Target, KTSC domain-containing protein from Sutterellaceae: MQRRPIRRGGILSAGYDPERRQLDIEFDTHRIMRYEDVGQEVADRFLTSAAPASYFADEIDGEYPAHEVNSKEARSASPAPRKKGVPEELKRLFGDA
Starting binder, a nanobody (VHH): QVQLVETGGGLVQAGGSLRLSCAASGSTSSIKAMGWFRQAPGKEREFVATIKLKGGRTYYADSVKGRFTISRDNGKNMVYLQMHSLKPEDTAIYYCAALRFFRSLPLNDPDYWGQGTQVTVSS

Predicted complex (target, then binder):
Amino acid sequence: MQRRPIRRGGILSAGYDPERRQLDIEFDTHRIMRYEDVGQEVADRFLTSAAPASYFADEIDGEYPAHEVNSKEARSASPAPRKKGVPEELKRLFGDA
Amino acid sequence: QVQLVETGGGLVQAGGSLRLSCAASGSTSSIKAMGWFRQAPGKEREFVATIKLKGGRTYYADSVKGRFTISRDNGKNMVYLQMHSLKPEDTAIYYCAALRFFRSLPLNDPDYWGQGTQVTVSS
């Protein structure tokens, strides 16, 4: 997924993948965290917030499964965008990744 | 600008208890978590515990789980570290920290630090 610059409150950039429901946030330490199971509404509120660092701290941080990703994982493209009419069995999680 | 003041350090026997306090003052609106780090002589500073100010969610280093409890004062930027079953290896300078993010603590430097308070656990 692509991230857009934020450069406020300790966040450098963030991006959202609606098909995978993944929110990636790059912090001023240059570490990238991927938040799983993030809904479109939450991601939109974060990305359009006048205070995105505060929204993240209050509503996202510690509230979603998350793991660190490296620059290669964060930039890796999925195959060509999947069409909604071609369902693919997705990874089913019984716990954390 | 945030100022952090630690209190409650001292000398205690192994197996004993201490309670550290930290007061944050100044421009605290961006602070979303507070926590404790420690540094033993000749070692790097290490994470101890953090608390999310909204909701009170806590996170602990494995070495202190079950022995230390972090808590906060309602309506104040006050954080406490209750330490039980203290061991000589807990001897360190304990630093209060103020942070913008709760989960980034173990891997990131905090935004603000106190001057530290000495905890010494004798055998």

Residues are numbered sequentially along each chain, not by an antibody scheme. The bound structures and the verdicts on them were all computed, never measured, so whether any of these designs really binds is unknown.

The target site has a greasy side and an acidic side. F27 and M33 lie on strands, F56 and A57 on one helix, and L90, L93 and F94 on another. Beside them sit the acids D28, D58, E59, D61 and E63. In the starting model, the binder met the acids with basic side chains: K32 in CDR1, K52, K54 and R57 in CDR2, and R100 in CDR3. F101, also in CDR3, packed against the target's F27, F56 and A57. Each step below changed one or two binder residues in the current lead, which at first was the starting design.

### Step 1: R103S and P106L

With R103S and P106L, both in CDR3, the binder was predicted to bind the target more tightly, and it became the current lead. R103 had offered only a hydrogen bond from its own backbone to the target's D61. S103 kept that bond, added side-chain hydrogen bonds to Y35 and D61, and touched M33. P106 had made no steady contact, whereas L106 packed against M33, A66 and F94. Greasy leucine probably suited that surface, but the whole pose shifted and the two mutations came together, so neither can claim the gain.

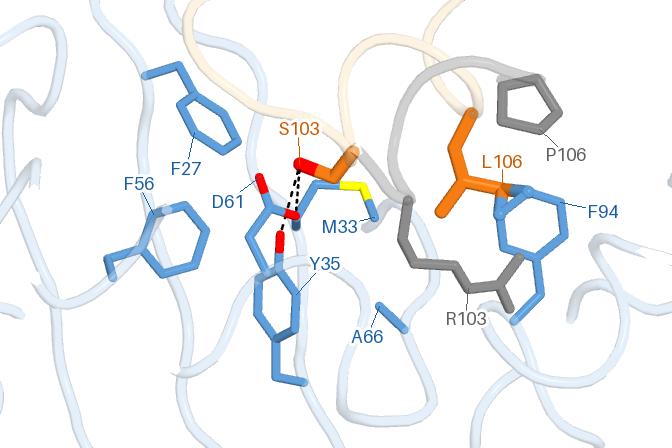
Close-up of R103S and P106L, with the old side chains in gray, the new ones in orange and target residues F27, M33, Y35, F56, D61, A66 and F94 in blue. These views use one predicted model apiece and draw its polar contacts as dashes; some don't hold up in repeat predictions, and the text doesn't count them.

### Step 2: Y59P

What Y59P, in CDR2, did to predicted binding was strengthen it, and the mutation was carried forward. Y59 had packed on the target's L93, and P59 did the same with a smaller side chain. Nearby, the binder's L105 gained contact with L90, while its D62 came close to the like-charged E89, which should not help. Proline's rigidity may have favored this loop, though the contacts alone do not settle the matter.

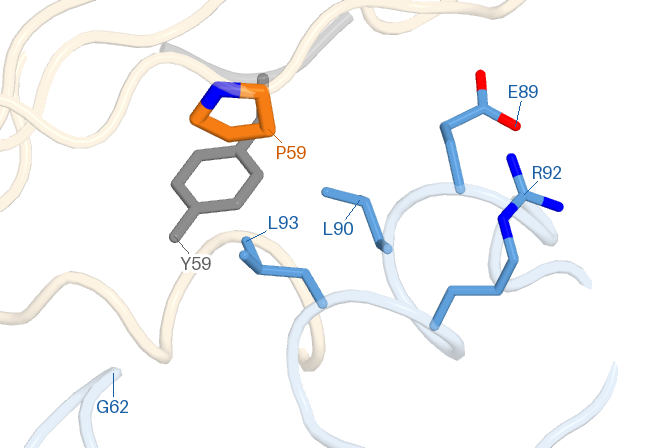
Close-up of Y59P with target residues G62, E89, L90, R92 and L93.

### Step 3: P59I and F101W

When P59I and F101W were put into the binder, predicted affinity for the target fell sharply, and the current lead stayed in place. Both new side chains kept their old neighbors and added one: I59 reached L90 as well as L93, and W101 reached G9 as well as G10, I11, F27, F56 and A57. Elsewhere, the binder's F47 lost L90, F102 lost L93 and S103 lost M33. The larger side chains may have disturbed the surrounding fit, but the pair cannot be separated.

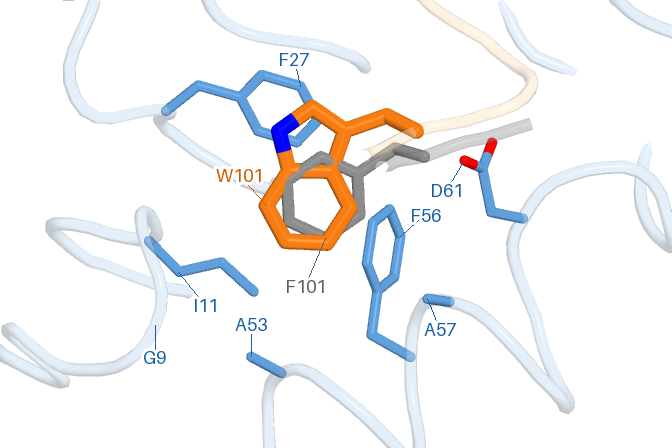
Close-up of F101W with target residues G9, I11, F27, A53, F56, A57 and D61.

### Step 4: F101I

The binder with F101I underperformed the current lead in the predictions, and the mutation was dropped. F101 had packed on G10, I11, F27, F56 and A57 of the target; I101 held only F27 and F56. Among the lysines the changes were mixed: K32 lost its salt bridge with D58, while K54 exchanged its salt bridge with E59 for one with D58. The likeliest reason for the decline is that isoleucine, smaller and not aromatic, filled less of the pocket.

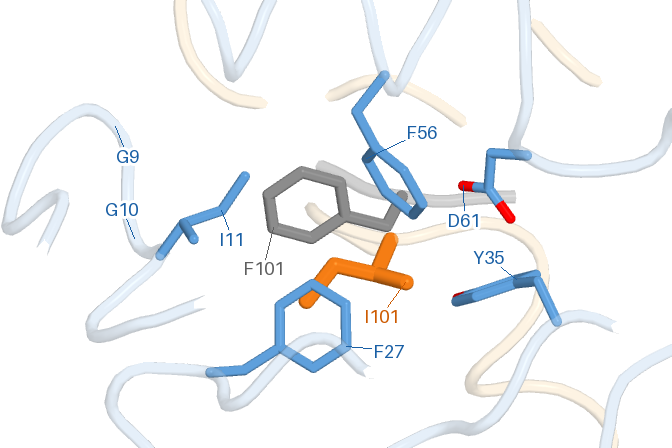
Close-up of F101I with target residues G9, G10, I11, F27, Y35, F56 and D61.

### Step 5: F101L and L107G

The binder was changed by F101L and L107G, and what followed for predicted binding was severe impairment. The current lead was kept. In that lead, F101 filled its pocket, while L107 packed on F27, R31, M33 and E68 and made a backbone hydrogen bond to R31. The double mutant could not be placed reliably against the target, so its new contacts cannot be read. Both mutations removed greasy bulk, which may be why, but their shares are unknown.

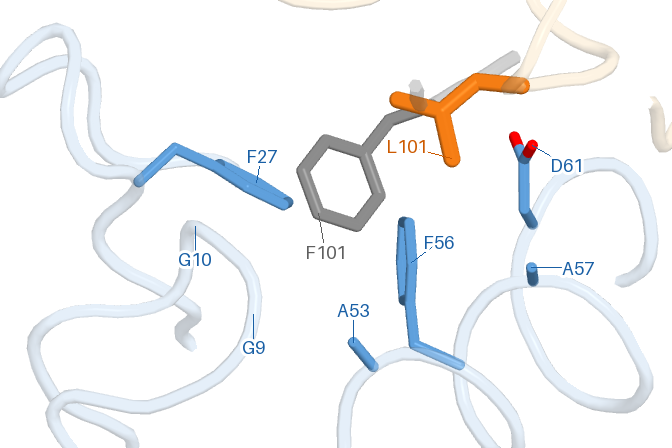
Close-up of F101L with target residues G9, G10, F27, A53, F56, A57 and D61.

### Step 6: L107W and D109E

With L107W and D109E, the binder was predicted to bind more tightly, and it became the current lead. W107 packed on the same four target residues as L107 had, F27, R31, M33 and E68, and its side chain added a hydrogen bond to E68. The earlier backbone bond to R31 was no longer seen. D109 had come only marginally near T29 and R31, while E109 formed a salt bridge with R31. Glutamate's longer acidic side chain plausibly helped it reach that arginine, but the gain belongs to the pair.

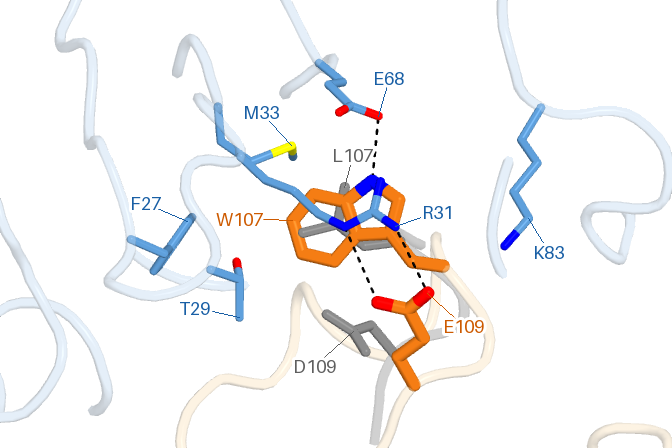
Close-up of L107W and D109E with target residues F27, T29, R31, M33, E68 and K83.

### Step 7: F101L and N108Q

What F101L and N108Q did to predicted binding was weaken it greatly, so neither was kept. L101 held F56 and A57 but lost G10, I11 and F27. N108 had made no steady contact; Q108 gained a side-chain hydrogen bond to the backbone of G85. Farther off, salt bridges from the binder's D62 to R92 and from R100 to D28 disappeared. The new polar contact evidently did not offset the losses, of which leucine's poorer filling of the pocket may be one cause.

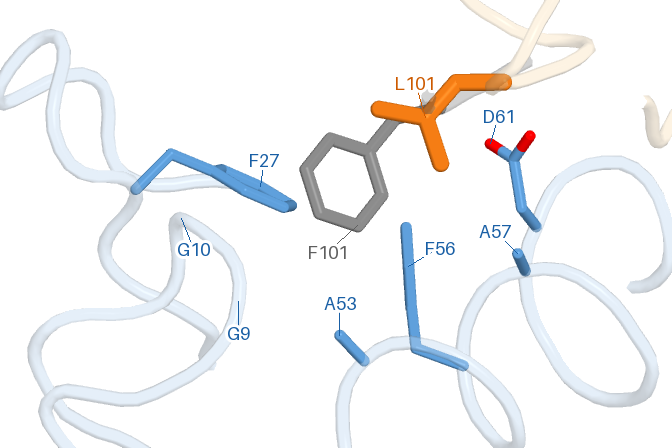
Close-up of F101L with target residues G9, G10, F27, A53, F56, A57 and D61.

### Step 8: F101Q

When F101Q was put into the binder, predicted affinity for the target fell sharply, and the current lead stood. F101 had been surrounded by G10, I11, F27, F56 and A57. With glutamine there, the model gave no trustworthy placement, so there are no new contacts to compare. A polar side chain is a poor match for so greasy a pocket, which is the probable reason.

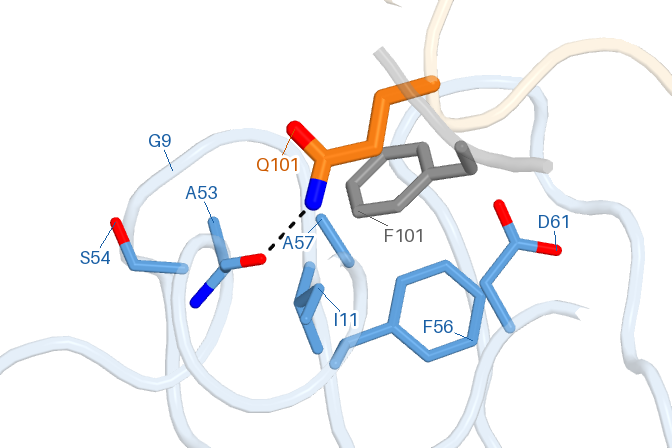
Close-up of F101Q with target residues G9, I11, A53, S54, F56, A57 and D61.

### Step 9: P59Y

The binder with P59Y, which restored the starting residue, underperformed the current lead in the predictions and was set aside. P59 had packed on E89, L90 and L93. Y59 instead packed on F94 and made a side-chain hydrogen bond to the backbone of G62. The binder's R57 lost its own bond to that same backbone, and F47 lost P87 and L90. The bulkier tyrosine probably displaced neighbors that the compact proline had left undisturbed.

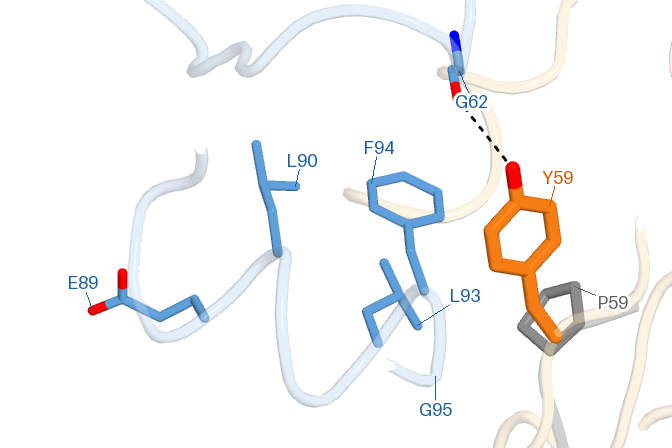
Close-up of P59Y with target residues G62, E89, L90, L93, F94 and G95.

### Step 10: S103G

The binder was changed by S103G, and what followed for predicted binding was marked impairment. The current lead was retained. S103 had packed on M33 and F94 while its backbone bonded to D61. G103 kept only the backbone bond. Contacts also vanished elsewhere: K32 no longer packed on D58, K54 lost its salt bridge with E59, and W107 lost F27. Glycine has no side chain with which to fill the space, a likely part of the cause.

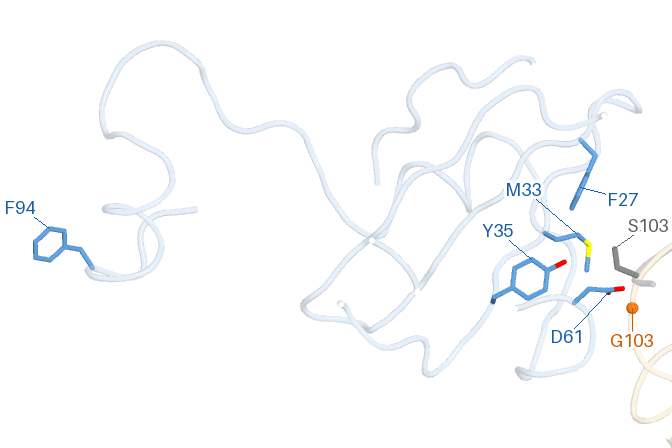
Close-up of S103G with target residues F27, M33, Y35, D61 and F94.

### Step 11: F101L and N108L

With F101L and N108L, the binder was predicted to bind the target far less tightly, and the current lead was unchanged. F101 had its full set of pocket contacts to lose, while N108 had no steady ones. The model could not settle on a dependable pose for the double mutant, so the contacts do not explain the result. Loss of the aromatic ring at 101 is a reasonable suspect, but N108L may have contributed.

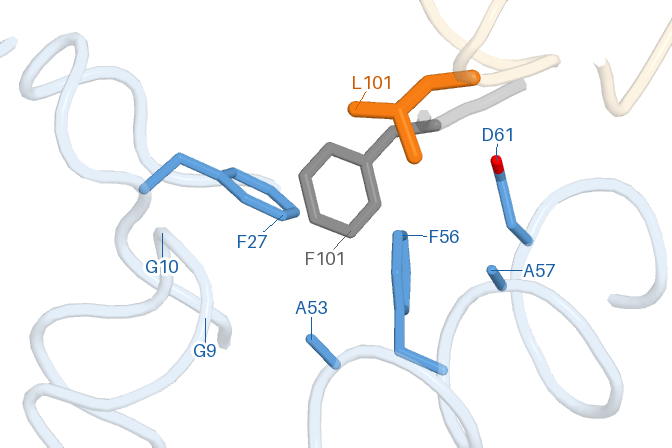
Close-up of F101L with target residues G9, G10, F27, A53, F56, A57 and D61.

### Step 12: L106R

What L106R did to predicted binding was weaken it greatly, and it was not carried forward. L106 had packed on M33 and F94. R106 kept F94, lost M33, and gained a salt bridge with D96 and a side-chain hydrogen bond to the backbone of A66. The pose shifted, and R57 lost its salt bridge with E63. A long charged side chain probably fitted the greasy patch badly, even with an acid to pair with.

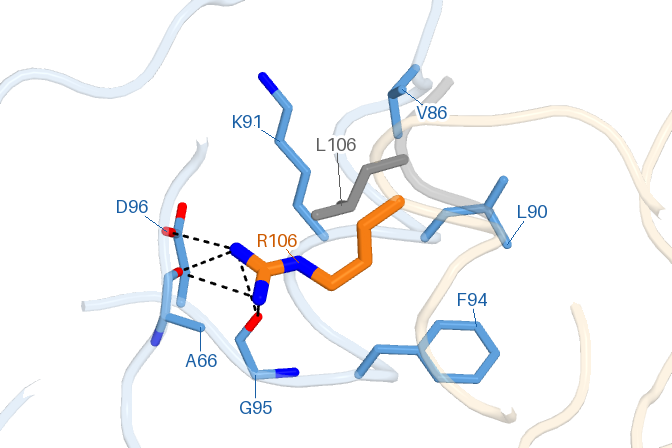
Close-up of L106R with target residues A66, V86, L90, K91, F94, G95 and D96.

### Step 13: W107G

When W107G was put into the binder, predicted affinity for the target fell, and W107 stayed in the current lead. W107 had packed on F27, R31, M33 and E68 and hydrogen-bonded to E68. G107 was left with a marginal approach to R31. L106 gained contact with L90, but the binder's K65 lost its salt bridge with E89. The simplest reading is that glycine gave up the whole side-chain contact.

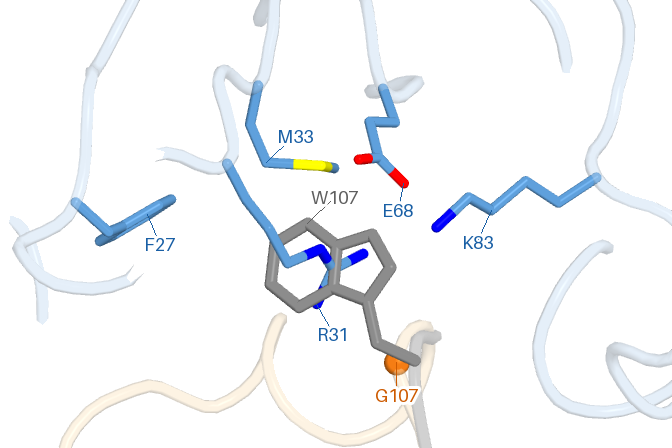
Close-up of W107G with target residues F27, R31, M33, E68 and K83.

### Step 14: L106N

The binder with L106N fell far behind the current lead in the predictions, so L106 remained. That leucine had packed on the target's M33 and F94. The asparagine variant had no reliable pose, and its contacts cannot be compared. Asparagine is polar and would be expected to pack poorly against those two residues.

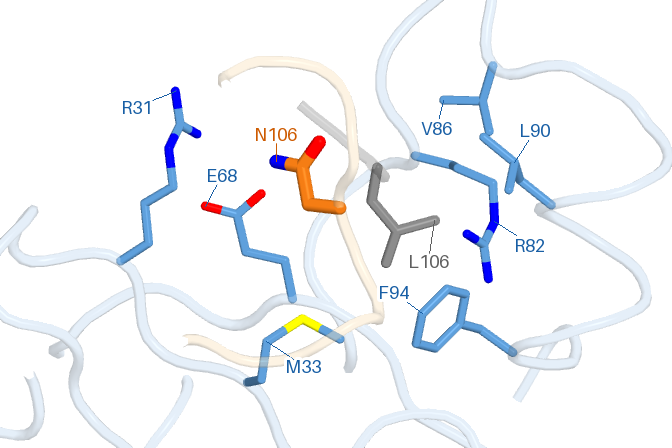
Close-up of L106N, laid onto the earlier design's pose, with target residues R31, M33, E68, R82, V86, L90 and F94.

### Step 15: S103R

The binder was changed by S103R, again a return to the starting residue, and what followed for predicted binding was severe impairment. The current lead held. R103 kept the backbone bond to D61 and packed on F27, D61 and F94, but lost M33. K52 lost its bond to the backbone of D58, and the salt bridge between the binder's D62 and R92 disappeared. Arginine is much larger than serine and probably crowded a spot that suited a small residue.

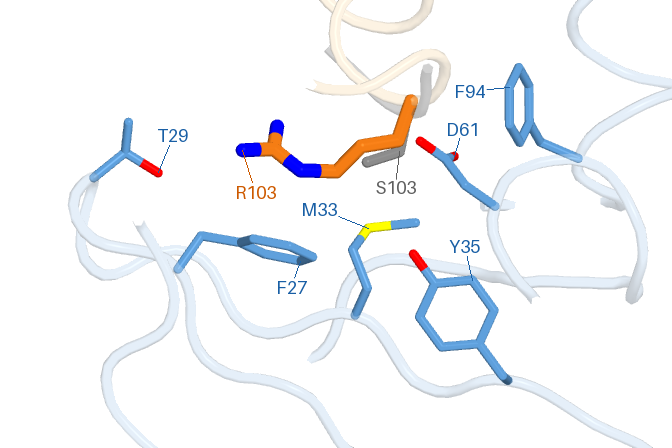
Close-up of S103R with target residues F27, T29, M33, Y35, D61 and F94.

### Step 16: S103L and L106E

With S103L and L106E, the binder was predicted to bind the target far less tightly, and the current lead was kept. Both original residues had packed on M33 and F94, and S103 had also bonded to D61 through its backbone. No dependable pose emerged for the pair, so the contacts offer no direct explanation. Placing a charged glutamate against a greasy patch is one plausible fault; the effect of S103L cannot be isolated.

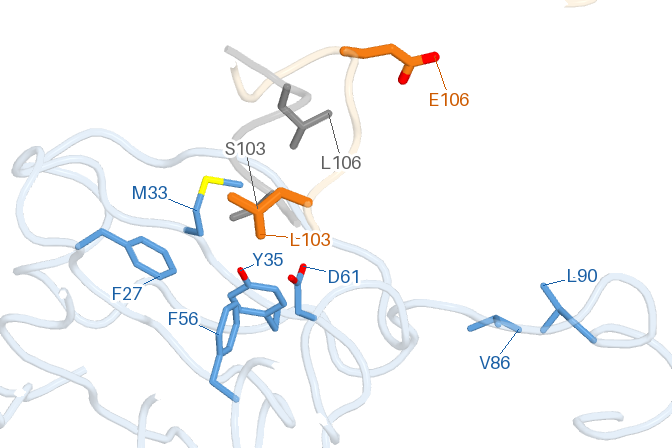
Close-up of S103L and L106E with target residues F27, M33, Y35, F56, D61, V86 and L90.

### Step 17: F102G and W107Y

What F102G and W107Y did to predicted binding was weaken it greatly, and neither was adopted. F102 had packed on G62, L93 and F94 and made a backbone hydrogen bond to D61; W107 had its contacts with F27, R31, M33 and E68. The double mutant could not be positioned with confidence. Removing the phenylalanine side chain probably cost packing, but this step does not show how tyrosine alone would fare at 107.

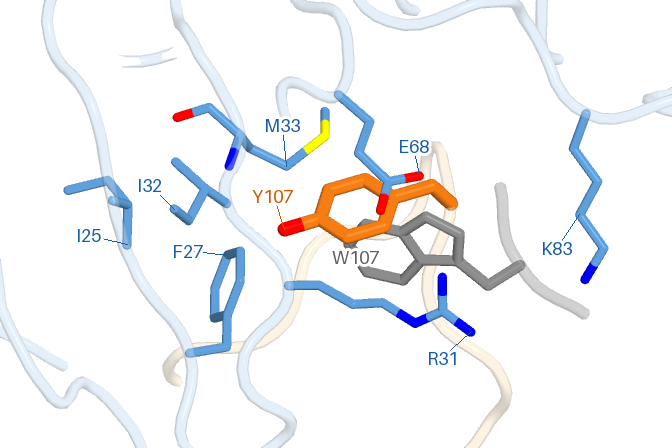
Close-up of W107Y, laid onto the earlier design's pose, with target residues I25, F27, R31, I32, M33, E68 and K83.

### The best design and what the target favors

The best design was the lead from step 6, carrying Y59P, R103S, P106L, L107W and D109E. It was predicted to be far better than the starting binder.

Final binder: QVQLVETGGGLVQAGGSLRLSCAASGSTSSIKAMGWFRQAPGKEREFVATIKLKGGRTPYADSVKGRFTISRDNGKNMVYLQMHSLKPEDTAIYYCAALRFFSSLLWNEPDYWGQGTQVTVSS

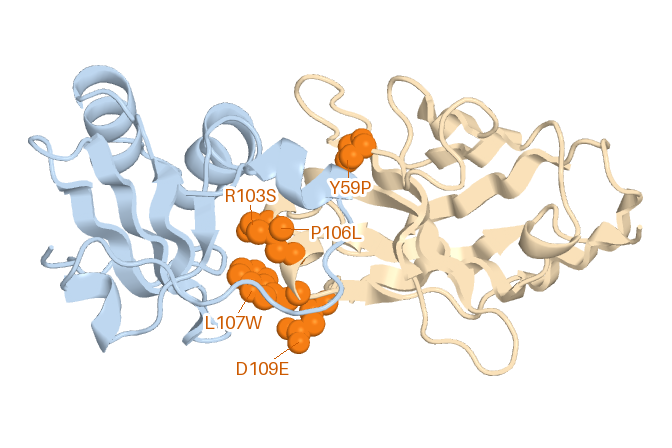
The whole final complex, with the target in pale blue, the binder in pale orange and the side chains that differ from the start as orange spheres.

The predictions favor a binder that fills the greasy surface with well-matched CDR3 side chains and meets the acids with basic ones.

Position 101 wants phenylalanine. Isoleucine and glutamine each did worse alone; leucine and tryptophan also failed, but only alongside other mutations. Position 103 favors small, polar serine: glycine lost packing, and arginine was probably too large. Position 106 favors leucine, since arginine and asparagine each did much worse. Position 107 needs a large side chain, because glycine alone was worse; tryptophan's advantage over leucine is less certain, having arrived with D109E. At 59, compact proline beat tyrosine in both directions.

K32, K52, K54, R57 and R100 were never changed, but their pairing with D58, E59, D61, E63 and D28 makes them sensible to keep. E109 facing R31 is promising but was not tested alone, and the same caution applies to F102.

The things to avoid are polar or charged side chains against M33 and F94 at position 106, loss of the aromatic ring at 101, and added bulk at 103. Nor should a new salt bridge or hydrogen bond be assumed to repay lost packing: L106R gained both and was still predicted to be much worse.